Nanobody variants against a bacterial JAB domain-containing protein

Target, a bacterial JAB domain-containing protein: MNPREVCLLIGRGGEVLWSEASDSAVSLPDSRARWEALWRLRGEVEEIAHSHPLGPLAFSAEDETTMEALLLALGRPLRFSVVAPGGTLLRADGREALLAEEPPWVALLRAHSGMT

Starting nanobody (both chains numbered sequentially): ELQLVESGGGLVQAGGSLTVSCAASGRTSSIILMGWSRQAPGKERELVAGIFDSSFTFYADSVKGRFTISRDNAKNTLYLQMNSLKPEDTAMYYCAAVLKSRPGFPRSRKLDYWGQGTQVTVSG

Backbone model:
């Protein structure tokens, strides 16, 4: 499987509510389907995760724009994660941390993203 | 910097209609999302409608079918047409926008902008 960026919408308790894969290893282009899913699931989504299968383990400028748009649209706190081969970076309440223990969905995200 | 100025609020009878407007100036070419939020006294701010790049619109369940968001790109103006107004629609209505982040710009720079609001009061 070729590397590709994958997005997950994560609910309470780590449930994967929805997923989308791009055709690109380095970008997750804006998608009507993803915004429609976000809006439909807006009462359930607790965390939005995406993968950087080739790194870096950091949020890009496009990620910053997307996170700000999501916070505006949903009007409530959300957790954001970026998953790379070497780790998972979590942003919540304006703070970032590398996860010491990764939730079970991280392994699924890595597999779908072609990191494994 | 982006500036947003709302207008068109006022007093209207229940069942009536009103259009509020938001004039955008400054960095308008960088806007990726515009929307309307409202806040009634003692309540939390709630997003009622939004529009991305003029192709995807969304509405809170409480206003869907009654409110219509639209954007005139030539005038850099966002509109909210409010029909079948109810007393519970009474609130301060705020225009909001998110700007595209620039590569290399400090991450501490704010990407979301808000106007000062326009009051809508529905009586009856």
């Amino acid at each position: 499987m070729n590397p590709r960026e994958v997005c997950l919408l994560i609910g309470r308790g780590g449930e994967v509510l929805w997923s989308e894969a791009s055709d690109s290893a380095v970008s997750l282009p804006d998608s009507r389907a993803r915004w429609e899913a976000l809006w439909r699931l807006r009462g359930e989504v607790e965390e939005i995760a995406h993968s950087h299968p080739l790194g870096p383990l950091a949020f890009s400028a496009e990620d910053e724009t997307t996170m700000e748009a999501l916070l505006l649209a949903l009007g409530r706190p959300l957790r954001f994660s970026v998953v790379a081969p070497g780790g998972t970076l979590l942003r919540a309440d304006g703070r970032e941390a590398l996860l010491a223990e990764e939730p079970p969905w991280v392994a699924l995200l890595r597999a779908h993203s072609g990191m494994t | 910097e982006l500036q947003l100025v709302e207008s068109g609020g006022g007093l209207v009878q229940a069942g009536g209609s009103l259009t509020v407007s938001c004039a955008a100036s400054g960095r308008t070419s960088s806007i990726i999302l515009m929307g309307w939020s409202r806040q009634a006294p003692g309540k939390e701010r709630e997003l009622v409608a939004g529009i991305f790049d003029s192709s995807f619109t969304f509405y809170a369940d409480s206003v869907k079918g009654r409110f219509t968001i639209s954007r005139d790109n030539a005038k850099n103006t966002l509109y909210l047409q409010m029909n079948s107004l109810k007393p519970e629609d009474t609130a301060m209505y705020y225009c909001a926008a998110v700007l595209k982040s620039r590569p290399g710009f400090p991450r501490s720079r704010k990407l979301d902008y808000w106007g000062q609001g326009t009051q809508v009061t529905v009586s009856g």

All structures were predicted, and each replacement's effect was inferred from how the modelled interface was rated, not measured.

1. Replacing L with V at position 111, in the binder's CDR3, was predicted to destabilize the complex. L111 had rested against target E64 and E68, whereas the mutant could not be placed reliably. The shorter valine may have fallen short of these glutamates, and the starting design remained the current lead.

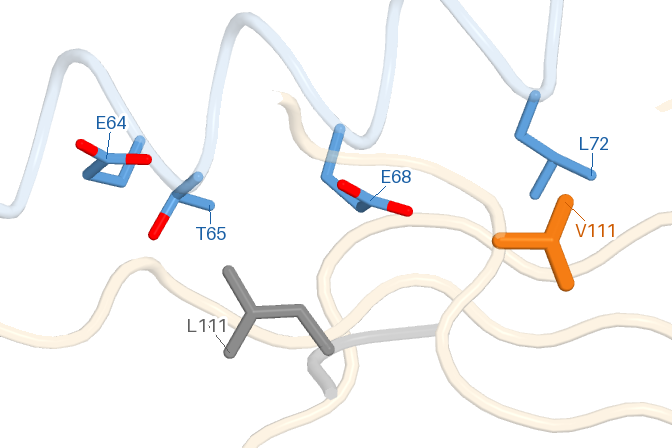
L to V at position 111, overlaid on the earlier pose, with the old side chain gray, the new one orange and target E64, T65, E68 and L72 blue. Here and below, any dashes link polar atoms that lie close in one sampled model; the discussion ignores those that don't recur across predictions.

2. With S to D at position 55, in CDR2, predicted affinity fell. The serine had only grazed target R32. An aspartate might have paired with that arginine, but the mutant's binding mode was uncertain, and the contacts did not explain the loss.

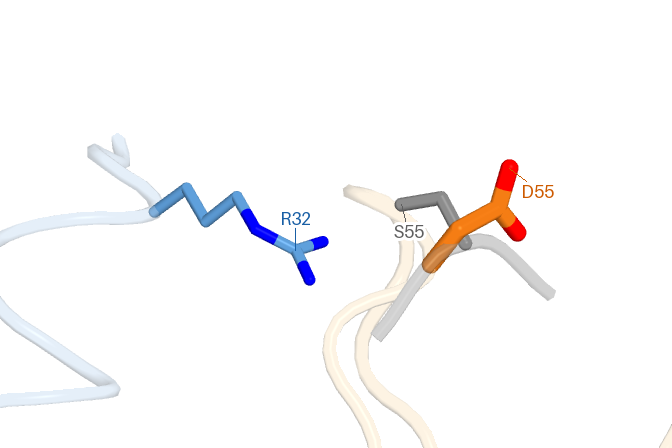
S to D at position 55, beside target R32.

3. Changing P to N at position 103, in CDR3, gave an expected weaker binder. P103 had made marginal contact with target A61, and no dependable pose emerged for the mutant. Proline restricts the backbone, so its value may have lain in shaping the loop.

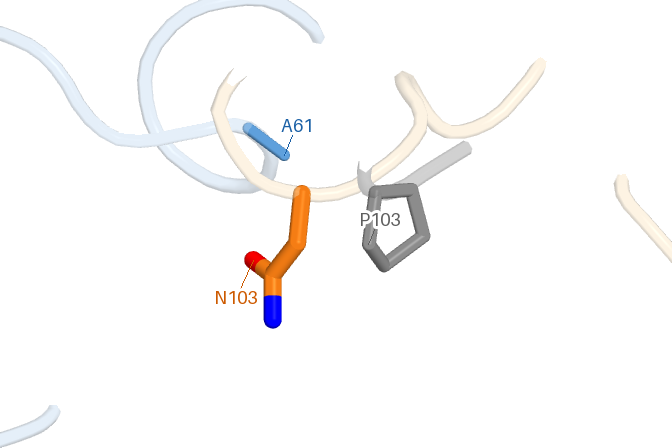
P to N at position 103, near target A61.

4. The replacement of S with K at position 55 was predicted to be neutral. Like serine, lysine just brushed target R32, apparently adding neither useful contact nor much repulsion. The current lead kept S55.

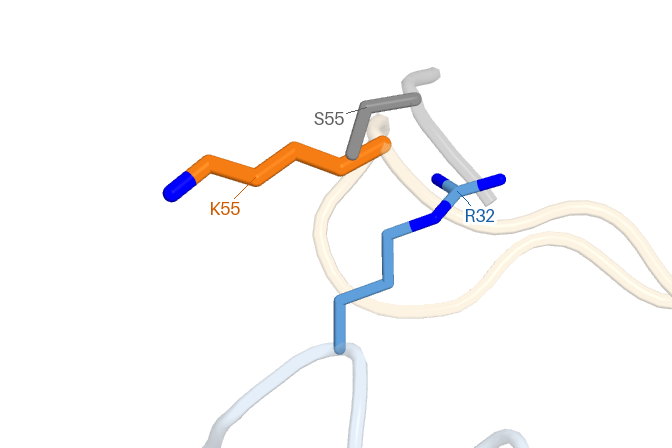
S to K at position 55, with target R32.

5. After V to L at position 98, in CDR3, the modelled interface deteriorated. Valine had fitted against E68, A69 and L72 on a target helix. The mutant's placement was unclear, but the longer leucine plausibly crowded a snug site despite being similarly hydrophobic.

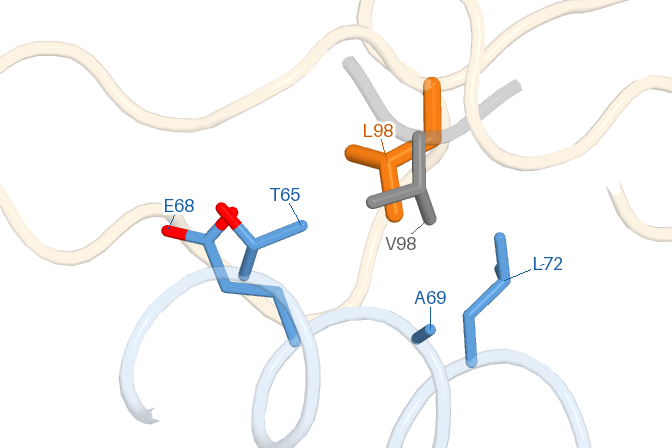
V to L at position 98, facing target T65, E68, A69 and L72.

6. Exchanging R for S at position 107, in CDR3, left predicted affinity about level. The arginine had sat near the likewise positive target R91, while serine lay against target E64. Removing this possible repulsion brought no evident gain, and the replacement was not kept.

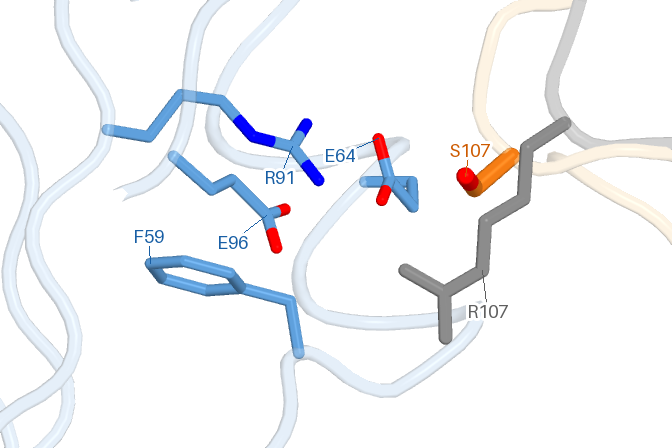
R to S at position 107, among target F59, E64, R91 and E96.

7. The mutant with L to F at position 99, in CDR3, was expected to bind more weakly. L99 had scarcely reached target T65, and the new complex could not be modelled with confidence. The contacts offered no explanation, though the ring may have disturbed the loop itself.

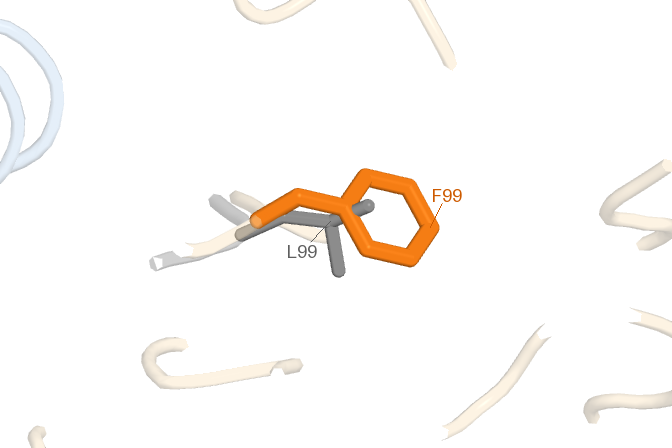
L to F at position 99, with no target residue close enough to draw.

8. Replacing S with K at position 101, in CDR3, was predicted to stabilize the complex. Lysine preserved the contact with target A61 and the backbone hydrogen bond to T65, and also packed against E64. Its length and positive charge probably suited this acidic helix, although no salt bridge was seen. This mutant became the current lead.

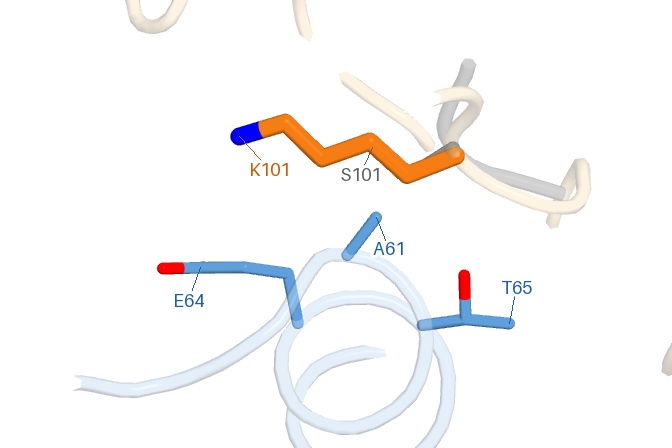
S to K at position 101, alongside target A61, E64 and T65.

9. On changing F to N at position 56, in CDR2, predicted affinity fell sharply. The ring had covered target R32, W35 and E36, and the mutant had no well-defined pose. A small polar amide presumably could not replace that broad packing surface.

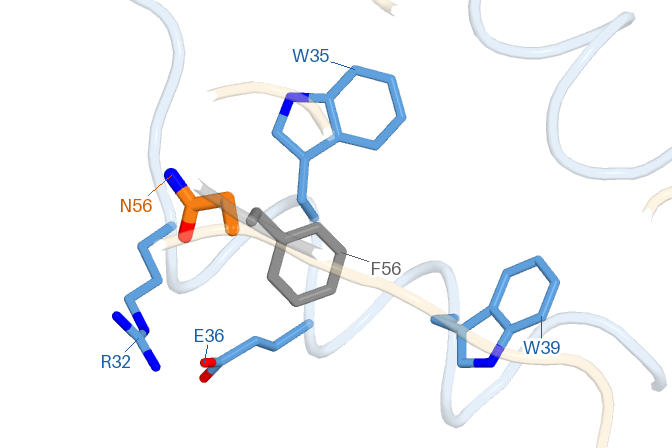
F to N at position 56, with target R32, W35, E36 and W39.

10. With L to F at position 33, in CDR1, the modelled interface neither improved nor deteriorated appreciably. Contact shifted from target A69 and L72 to L72 and A73, seemingly an even trade of nonpolar packing. The current lead retained L33.

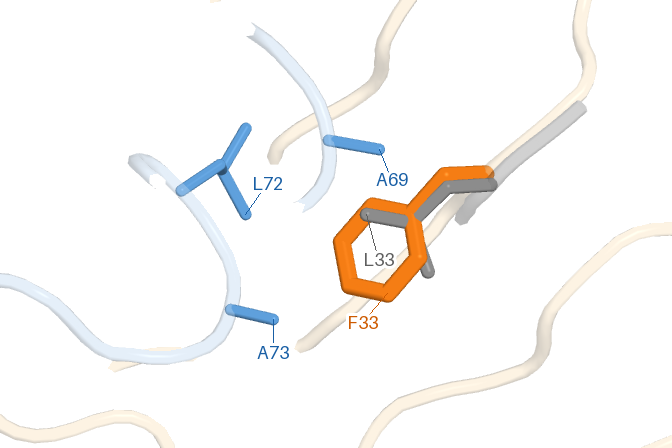
L to F at position 33, opposite target A69, L72 and A73.

11. Changing L to Y at position 111 was predicted to be strongly deleterious. Leucine had lain along target E64 and E68, but the tyrosine mutant could not be positioned with any certainty. Taken with the valine result, this suggested a need for leucine's particular size and shape.

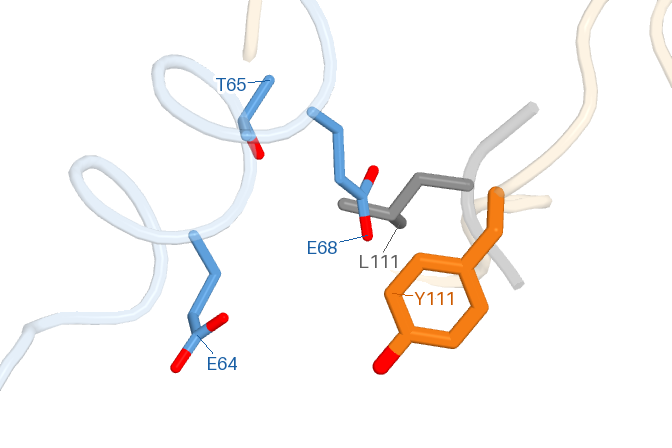
L to Y at position 111, near target E64, T65 and E68.

12. The mutant with L to D at position 33 was expected to be a much weaker binder. Leucine had covered target A69 and L72, and no trustworthy arrangement was found with aspartate. Since phenylalanine had been tolerated, the likely problem was a charge on this nonpolar patch.

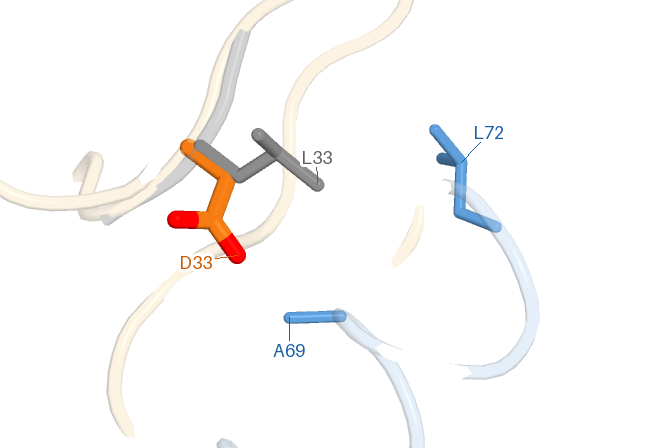
L to D at position 33, overlaid on the earlier pose, with target A69 and L72.

13. Replacing Y with A at position 59, in CDR2, lowered predicted affinity. In the current lead, Y59 had only skimmed target W39 and R42, and the mutant's geometry was unresolved. The ring may have supported the local backbone, which had hydrogen-bonded to W39 in the starting design.

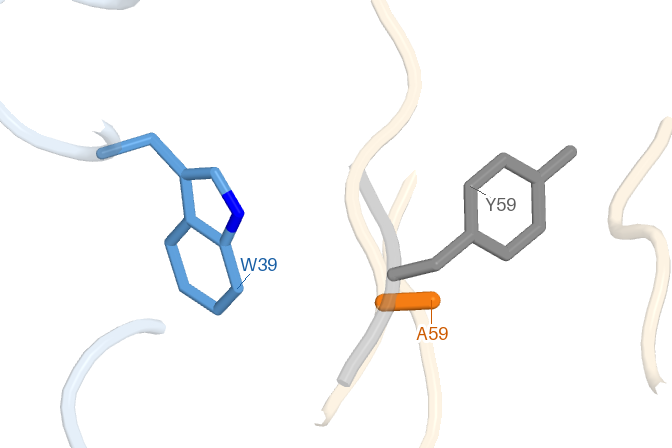
Y to A at position 59, beside target W39.

14. With D to R at position 112, in CDR3, predicted affinity rose substantially. Aspartate had held a negative charge near target E68. Arginine formed a salt bridge with that glutamate and packed against it, L71 and L72. Turning repulsion into attraction probably drove the gain, which came even though binder I32 lost contact with target T65. R112 joined K101 in the current lead.

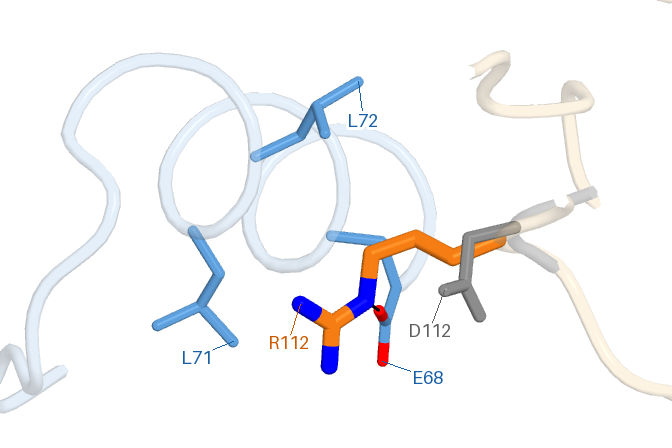
D to R at position 112, facing target E68, L71 and L72.

15. After F to L at position 52, in CDR2, the modelled interface improved. Phenylalanine had contacted target D30 and W35. Leucine kept only W35, while binder I32 regained its contact with target T65. The smaller side chain may have let the neighbouring loops settle, and it was carried forward.

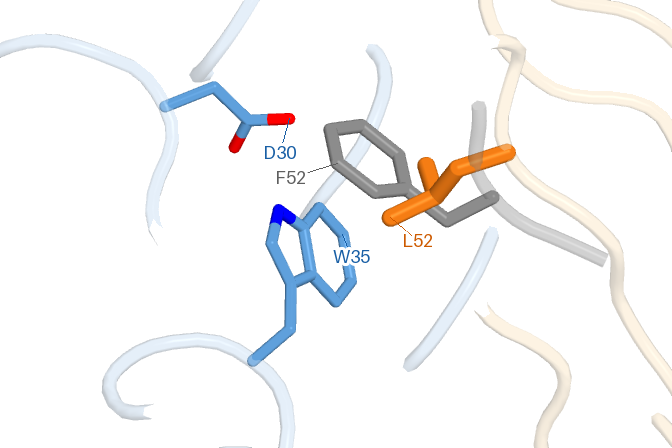
F to L at position 52, next to target D30 and W35.

16. The replacement of I with Y at position 32, in CDR1, was predicted to be beneficial. Isoleucine had packed only against target T65. Tyrosine reached D30, T65 and A69 and hydrogen-bonded to D30 and W35. Its ring and hydroxyl apparently suited this partly polar spot between two stretches of the target, and Y32 entered the current lead.

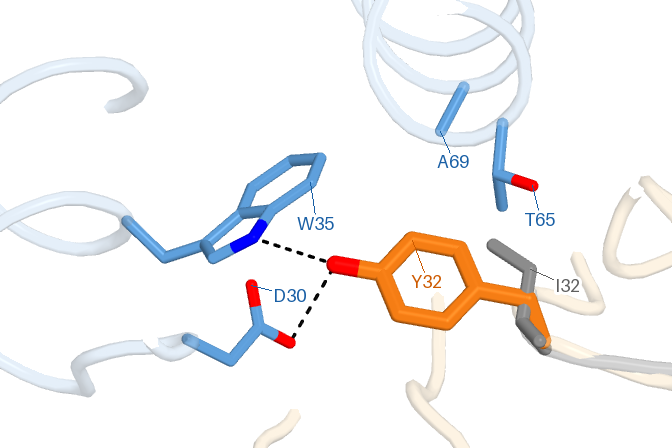
I to Y at position 32, among target D30, W35, T65 and A69.

17. Changing V to H at position 98 was predicted to destabilize the complex severely. Of valine's target partners E68, A69 and L72, histidine kept only E68. Binder Y32 also lost its hydrogen bond to target W35, and binder A96 and K101 parted from target L72 and A61, respectively. A new hydrogen bond from binder R112 to the backbone of target E68 did not compensate. As with leucine, a larger side chain seemed not to fit, and V98 stayed.

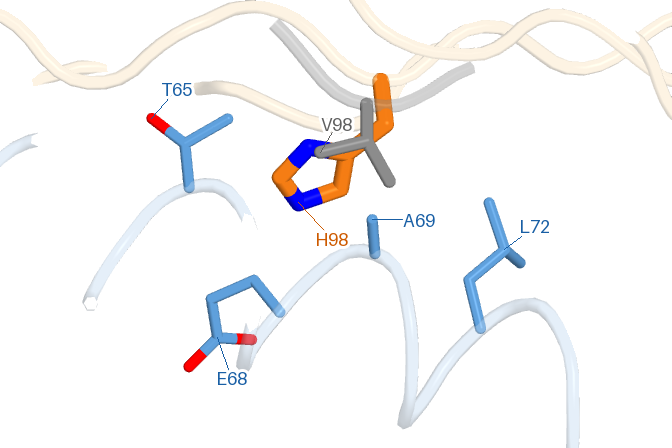
V to H at position 98, with target T65, E68, A69 and L72.

The best design overall was mutant 16, which combined Y32, L52, K101 and R112. Its interface was confidently modelled, and it was expected to be a much stronger binder than the starting nanobody.

Its sequence: ELQLVESGGGLVQAGGSLTVSCAASGRTSSIYLMGWSRQAPGKERELVAGILDSSFTFYADSVKGRFTISRDNAKNTLYLQMNSLKPEDTAMYYCAAVLKKRPGFPRSRKLRYWGQGTQVTVSG

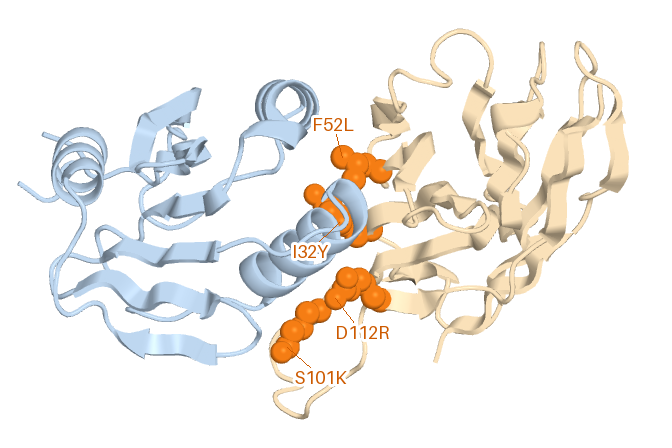
The whole final complex, with the target pale blue, the binder pale orange and the side chains that differ from the start as orange spheres.

Along the target helix from A61 to A73, the predictions favored long, positive side chains near the glutamates: binder K101 at target E64 and, with the largest gain, binder R112 at target E68. The helix's nonpolar end, A69, L72 and A73, was covered by hydrophobic binder residues, including L33 and V98 and the unvaried L47, A96 and W114. Shape appeared to matter too. Among the residues tried, position 98 preferred compact valine and position 111 leucine, while position 33 accepted leucine or phenylalanine.

On the target stretch from D30 to R42, the predictions favored a binder with an aromatic ring at 56, leucine over phenylalanine at 52, and a hydrogen-bonding tyrosine at 32. Binder F58 packed against target W35, W39 and A73, and binder D61 formed a salt bridge with target R42, though neither was varied.

The predictions weighed most heavily against aspartate at binder position 33, a small polar residue at 56, histidine at 98 and tyrosine at 111. They also argued for avoiding aspartate at 55 and 112, and for preserving Y59, L99 and P103, whose replacement lowered predicted affinity even though they had made little direct contact.